Reading the interface between a minibinder and a Streptomyces DUF397 protein

Our starting design is a helical minibinder of 69 residues, and its target is a DUF397 domain-containing protein from Streptomyces.

Target sequence: MTTPTPWQKSSFSGGGEGNNCVELAPAPGNAIRLRESDTPTEELTLDTALLNHLLDAVKEDRAPERVTVTFAPDGDLVHLREPSAPDTVVTTTRKKWDAFVLGVRAGEFDHFTRDAQALSGGSSH

Starting design: SARRLLRQHRQNFIDNLKEELGMSDREARRAADEVMREFRRKYPDVEKVTPAQMWNFFVEAQQRYAARQ

Computed backbone of the complex, before any changes:
Amino acid sequence: MTTPTPWQKSSFSGGGEGNNCVELAPAPGNAIRLRESDTPTEELTLDTALLNHLLDAVKEDRAPERVTVTFAPDGDLVHLREPSAPDTVVTTTRKKWDAFVLGVRAGEFDHFTRDAQALSGGSSH
Amino acid sequence: SARRLLRQHRQNFIDNLKEELGMSDREARRAADEVMREFRRKYPDVEKVTPAQMWNFFVEAQQRYAARQ
Repeated sequence: MTTPTPWQKSSFSGGGEGNNCVELAPAPGNAIRLRESDTPTEELTLDTALLNHLLDAVKEDRAPERVTVTFAPDGDLVHLREPSAPDTVVTTTRKKWDAFVLGVRAGEFDHFTRDAQALSGGSSH
Repeated sequence: SARRLLRQHRQNFIDNLKEELGMSDREARRAADEVMREFRRKYPDVEKVTPAQMWNFFVEAQQRYAARQ
């Protein structure tokens, strides 16, 4: 039996069943999968460096450079792209993106990068 | 807050069991009730539990339920 994917959503996503949001899960090779739970077949695959860059940019209220976040001009859609997979677009809404941002700022996803750092033996005094 | 994060992890656990293991809503919620009892026993003060500790706890619980299938 293969190990089931443990998807994680922000705790700031709204209540109710299917409190859909941007969600993250680990993947083989220390990669991280990113998707919107309403459209689960569209996923970005990020390495830990790319995820760190995204999380840091969000925490610093800056536009990330390596993951493109585009806000649609005529609605509430938000599109996420990663340059090495130009045909893949993860689409969410402003409300769901904002919930993800709040979760990132609360440190809820830091363990995806801390685990990779722990495996590298990156302790310093 | 830690309680809000715990509630989201409970819901994530339910959603993951249904999606990844094909469990019914009733079965997944029963499993979540059991896991929440285990969580409260291991961590009697939820406010001292870190996001990483919560993640690891629920990932391990999910793996245990996968092994039962």

The binder's first helix lies along the target's N-terminal loop, from Pro4 to Phe12, with binder Asp15 and Glu19 forming salt bridges to target Lys9 and Arg35. From the third helix, binder Trp55 nestles among target Pro6, Gln8, Pro26, His111 and Phe112, while Val59, Gln62 and Ala66 line up along target Pro6 and Pro4.

All structures and binding changes here are computed predictions, not laboratory observations. Each candidate carries one mutation in the binder and is compared with the parent, the best design up to that point.

Problem: Is E20S, in the first helix, positive, negative or null for affinity?

Solution: Strongly positive, the model predicts. Glu20 lies against target Pro4 and Thr5 and hydrogen bonds to the Thr5 backbone, whereas Ser20 keeps only the Pro4 contact. Lost contacts hardly explain a gain, but a long, charged side chain may be costly to fit against this proline. E20S enters the parent.

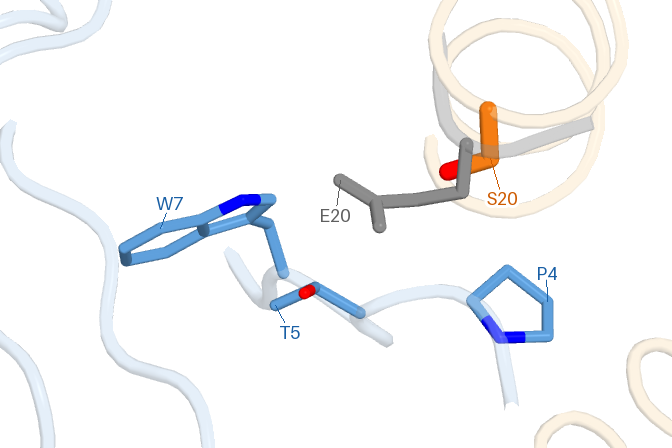
E20S near target Pro4, Thr5 and Trp7, with the old side chain gray, the new one orange and target residues blue. Throughout, dashed lines are the polar contacts of just the one model drawn; the text counts only contacts that most of the models share.

Problem: With E19R, next door, is binding increased, decreased or unchanged?

Solution: Decreased, by prediction. Glu19 pairs with target Arg35. Arg19 finds a salt bridge with target Glu23 instead, but brings its positive charge close to Arg35, apparently a poor trade. We keep Glu19.

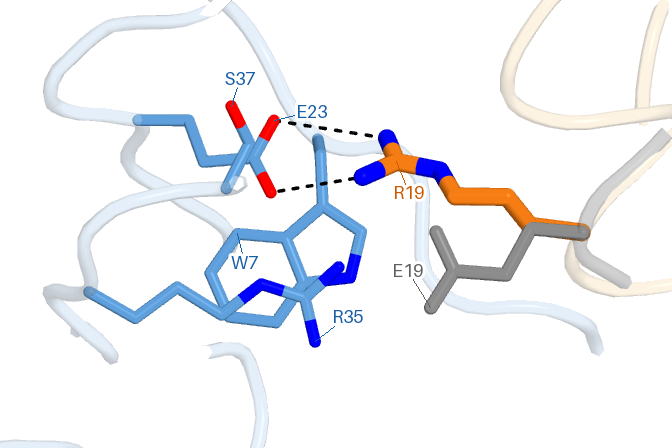
E19R with target Glu23 and Arg35.

Problem: Would ordering A66L, late in the third helix, give us a better binder?

Solution: No, we should expect a much worse one. Ala66 rests against target Pro4, while Leu66 meets Thr3 instead. The larger side chain probably cannot fit where the methyl group sits, so alanine stays.

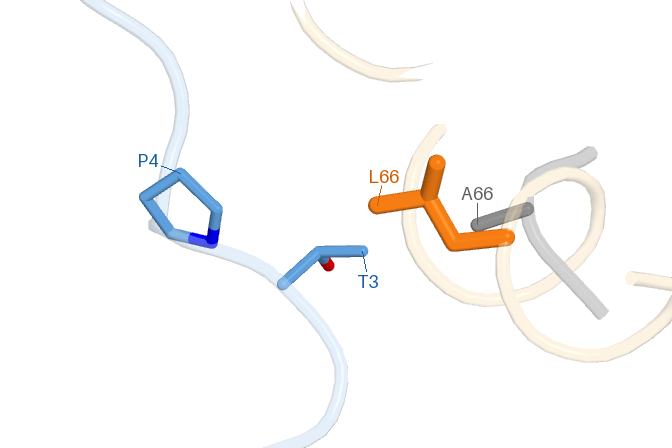
A66L beside target Thr3 and Pro4.

Problem: How would N16D, in the first helix, change the interaction?

Solution: It is predicted to weaken it greatly. Asn16 lies against target Pro6 and Trp7 and hydrogen bonds to the Trp7 backbone; Asp16 only grazes Pro4 and Pro6. Binder Asn12 picks up a bond to that backbone, but binder Asp15 loses target Lys9, and binder Gln8 leaves target Ser10 and Ser11. Asparagine's amide can donate a hydrogen bond and a carboxylate cannot, which may be the root of the trouble. Asn16 stays.

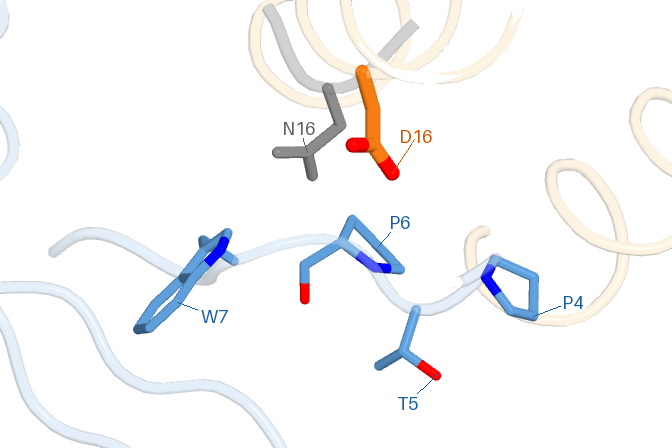
N16D along target Pro4 to Trp7.

Problem: Is the interaction likely to be reinforced by L5Y, early in the first helix?

Solution: No, it is likely to be badly undermined. Tyr5 keeps leucine's contact with target Glu108 and adds hydrogen bonds to that residue's backbone and to target Gln8. The contacts do not account for the result; perhaps a rigid ring fits poorly here. We retain leucine.

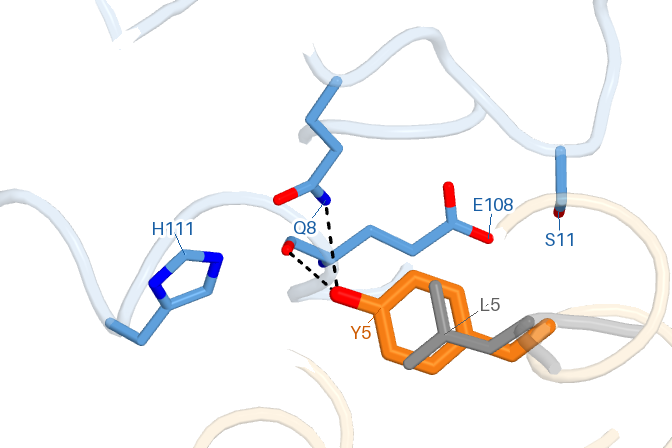
L5Y with target Gln8 and Glu108.

Problem: How do we rate Q11R, in the first helix: positive, negative or null for affinity?

Solution: Positive, according to the prediction. Gln11 leans on target Gly16 and Glu17, while Arg11 only brushes Ser11, Gly14 and Asn19, and binder Gln62 loses its bond to the target's Pro4 backbone. These contacts leave the gain unexplained, though a positive charge may suit a loop that carries Glu17. Q11R is carried forward.

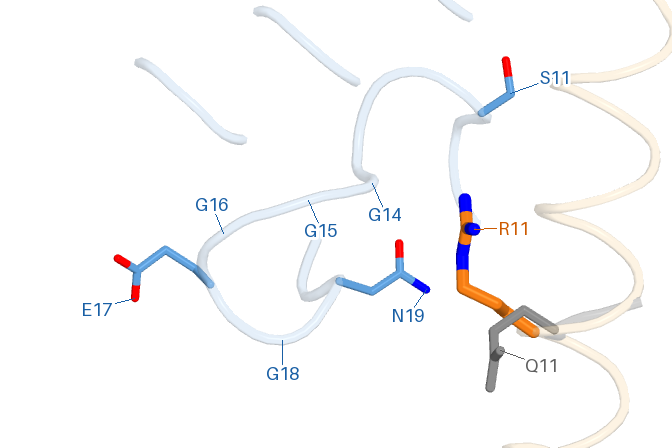
Q11R beside target Ser11 and the loop from Gly14 to Asn19.

Problem: Does L5F increase binding, decrease it or leave it unchanged?

Solution: Predicted binding decreases sharply. Phe5, like leucine, touches target Glu108, but binder His9 loses contact with target Gln8. Since tyrosine fares similarly, the aromatic ring seems a likelier cause than the hydroxyl. Leu5 remains.

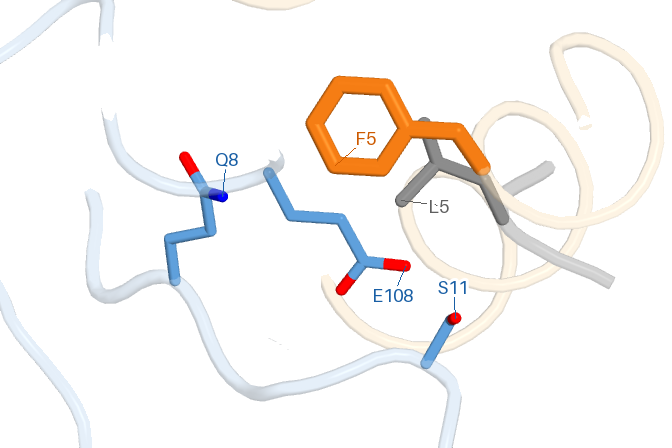
L5F near target Gln8, Ser11 and Glu108.

Problem: Now that the parent has Arg11, would N16D give us a better binder?

Solution: No, the model again expects a far worse one. Asp16 loses the Trp7 backbone bond and scarcely reaches target Pro6 and Trp7. Binder Asn12 steps in as before, yet the bridge from binder Asp15 to target Lys9 breaks again, and binder Arg4 leaves target Phe12. The parent is unchanged.

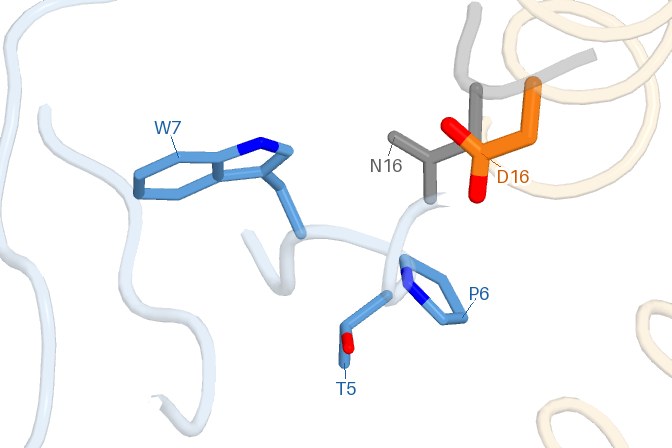
N16D with target Thr5, Pro6 and Trp7.

Problem: What would Q62S, in the third helix, do to the interaction?

Solution: It would weaken it considerably in the model. Gln62 spans target Pro4 and Pro6 and hydrogen bonds to the Thr5 backbone. Serine, probably too short for this job, makes only glancing contact with Pro4. Binder Asn16 also loses its hold on target Trp7, although binder Asn12 gains a bond there. We keep Gln62.

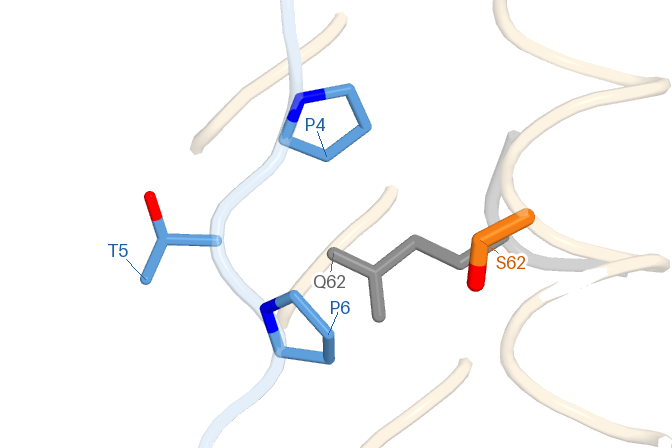
Q62S facing target Pro4, Thr5 and Pro6.

Problem: Should we expect S20A to reinforce the interaction?

Solution: No, we expect it to stay much as it is. Both side chains touch target Pro4, and binder Gln62 regains its bond to that proline's backbone. The hydroxyl appears dispensable, suggesting that the earlier gain comes from shedding glutamate's bulk or charge. Ser20 stays.

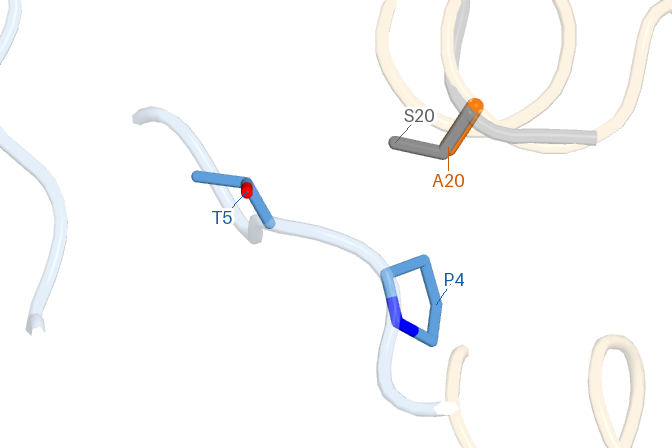
S20A beside target Pro4 and Thr5.

Problem: Is N12E, midway along the first helix, positive, negative or null for affinity?

Solution: Strongly negative, the model says. Asn12 only skims target Trp7, Gln8 and Lys9. Glu12 presses against Gln8 and Lys9 and bonds to the Lys9 backbone, but binder Asn16 loses its close fit with target Pro6 and Trp7. The longer side chain may gain its contacts at that neighbor's expense. We set it aside.

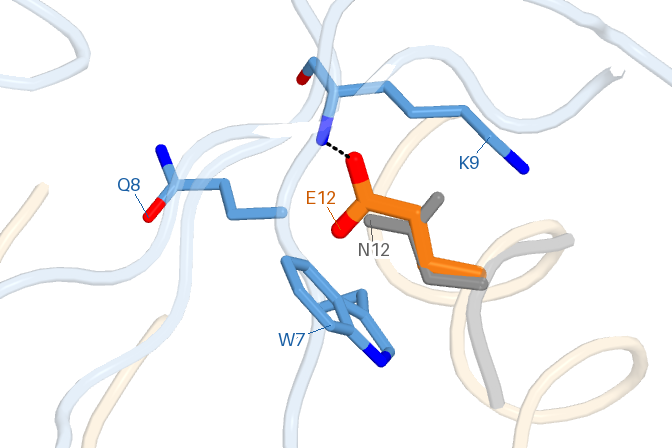
N12E with target Trp7, Gln8 and Lys9.

Problem: With N12D, is binding increased, decreased or unchanged?

Solution: Increased, as computed. In place of asparagine's faint contacts, Asp12 rests against target Gln8 and forms both a backbone hydrogen bond and a salt bridge with Lys9. Binder Gln8 also gains a hydrogen bond to target Ser13. One methylene shorter than glutamate, aspartate seems to place the charge without disturbing Asn16. N12D joins the parent.

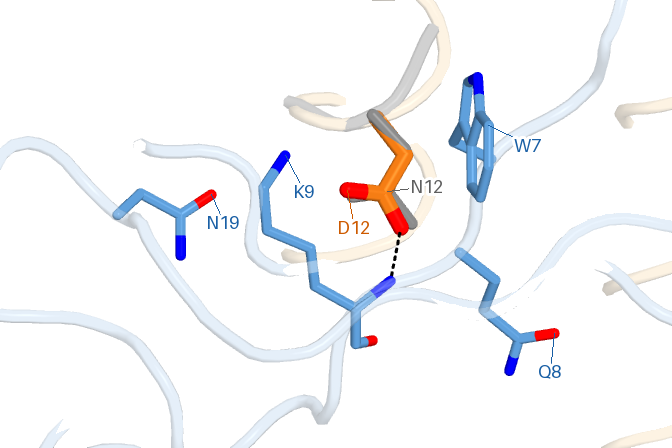
N12D near target Gln8, Lys9 and Asn19.

Problem: Would ordering Q63L, in the third helix, improve on the parent?

Solution: No, it predicts as an equivalent binder. Gln63 has no consistent contact with the target, while Leu63 reaches target Pro4. Other binder residues already flank that proline, so further cover may add little. We keep Gln63.

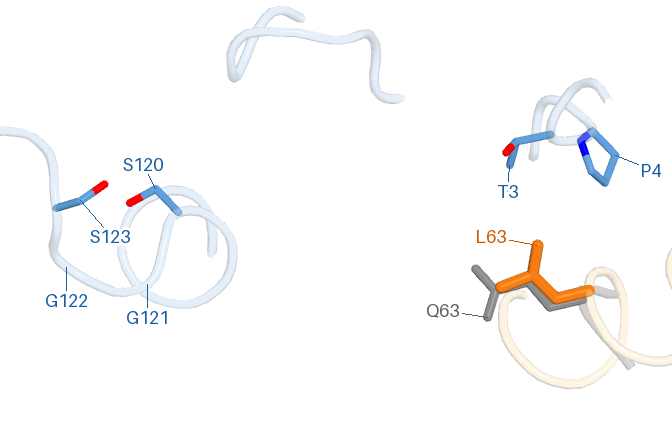
Q63L with target Thr3, Pro4 and Ser120 to Ser123.

Problem: How would D15S, in the first helix, alter the interaction?

Solution: It likely wouldn't change it. Asp15 forms a salt bridge with target Lys9, which Ser15 hardly reaches. Binder Asp12 now pairs with the same lysine, which may make Asp15 dispensable. The parent keeps it nonetheless.

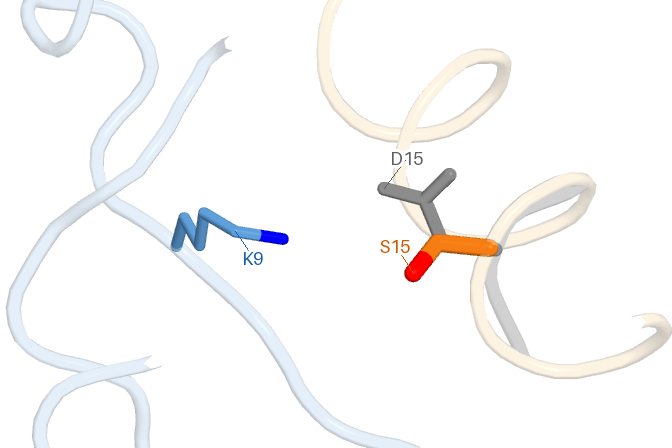
D15S beside target Lys9.

Problem: Is N16H likely to reinforce the interaction?

Solution: No, it is predicted to undermine it severely. His16 touches target Pro4, giving up asparagine's fit against Pro6 and Trp7 and its backbone bond. The bridge from binder Glu19 to target Arg35 also goes. Histidine can donate a hydrogen bond, so shape probably matters here as well. Asn16 stays.

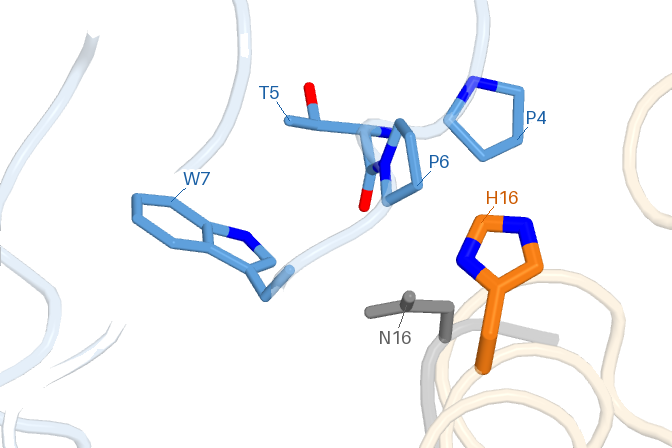
N16H along target Pro4 to Trp7.

Problem: Do we rate Q8L, in the binder's first helix, as positive, negative or null for affinity?

Solution: Very negative, going by the model. Binder Gln8 runs along target Lys9, Ser10 and Ser11 and hydrogen bonds to Ser13 and Asn19. Leu8 cannot make those bonds, and instead meets target Gln8, Ser11 and Glu108. A hydrophobic side chain seems ill suited to this polar loop, and we keep glutamine.

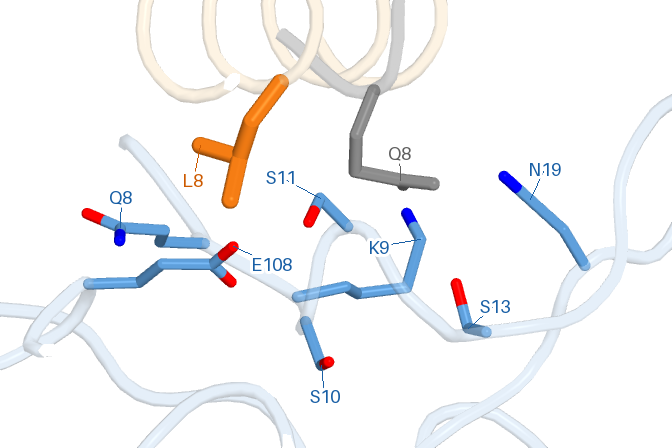
Q8L among target Gln8 to Ser11, Ser13, Asn19 and Glu108.

Problem: Does A66G raise binding, lower it or leave it unchanged?

Solution: Predicted binding is about unchanged. Gly66 gives up alanine's snug contact with target Pro4. Binder Leu21 now touches that proline, and Ser20 replaces Gln62 in bonding to the target's Thr5 backbone, which may compensate. This position seems to tolerate less bulk more readily than more. Ala66 remains.

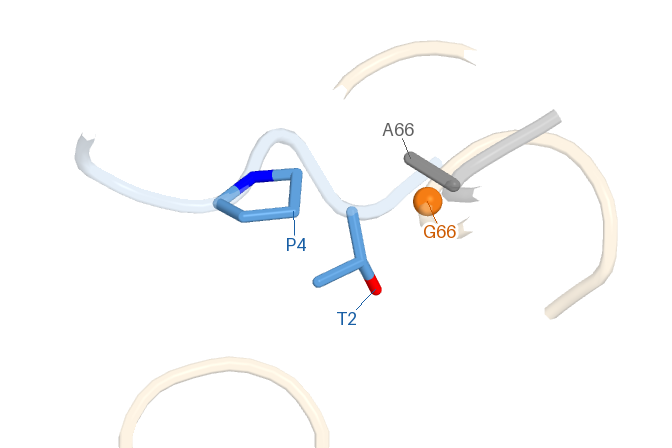
A66G near target Thr2 and Pro4.

Problem: Would ordering Q8T give us a better binder?

Solution: No, a far worse one is predicted. Of glutamine's partners, Thr8 keeps only target Ser11. Binder Arg11 and Asp15 pick up hydrogen bonds to target Ser13 and Asn19, respectively, apparently without making up the loss. Polarity alone seems insufficient without glutamine's reach, so Gln8 stays.

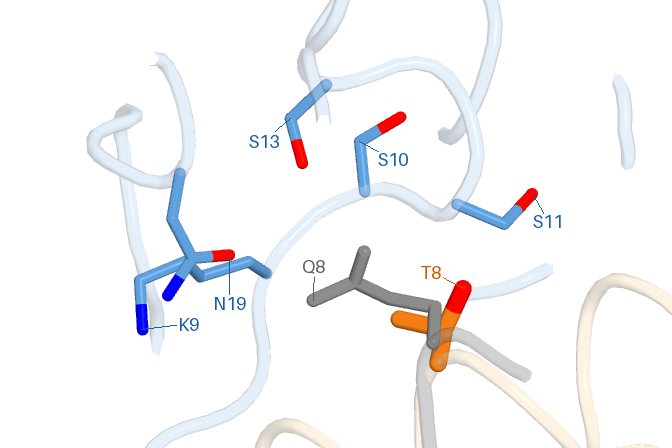
Q8T with target Lys9, Ser10, Ser11, Ser13 and Asn19.

The best design overall combines E20S, Q11R and N12D, and is predicted to bind far better than the starting design. Its interface is modelled with confidence, and here binder Arg11 rests against target Asn19 and hydrogen bonds to it.

Final design: SARRLLRQHRRDFIDNLKESLGMSDREARRAADEVMREFRRKYPDVEKVTPAQMWNFFVEAQQRYAARQ

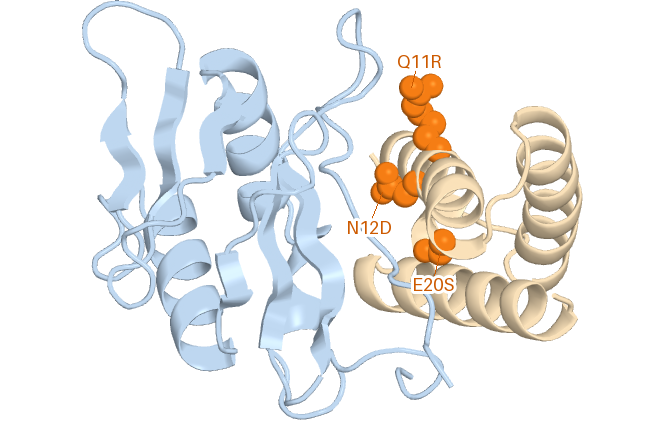
The final complex, with the target pale blue, the binder pale orange and side chains that differ from the start as orange spheres.

So what does this target want from a binder? The predictions favor a first helix that follows the target's N-terminal loop with polar side chains of well-matched length: Gln8 reaching target Ser13 and Asn19, Arg11 beside Asn19, Asp12 paired with Lys9, and Asn16 bonded to the Trp7 backbone. They also favor leucine at binder position 5, glutamate at 19 opposite target Arg35, and a small residue at 20 against target Pro4.

On the third helix, they favor the long amide of Gln62 across the target's prolines and a small side chain at 66. Binder Trp55 and Val59 supply hydrophobic contact around target Pro6 in both the starting and final models, though no candidate tests them. Binder positions 15 and 63 appear more forgiving.

The predictions argue against aromatic rings at binder position 5, leucine or threonine at 8, glutamate at 12 or 20, aspartate or histidine at 16, arginine at 19, serine at 62 and leucine at 66. An added contact, they suggest, is worth little if it unsettles those already in place.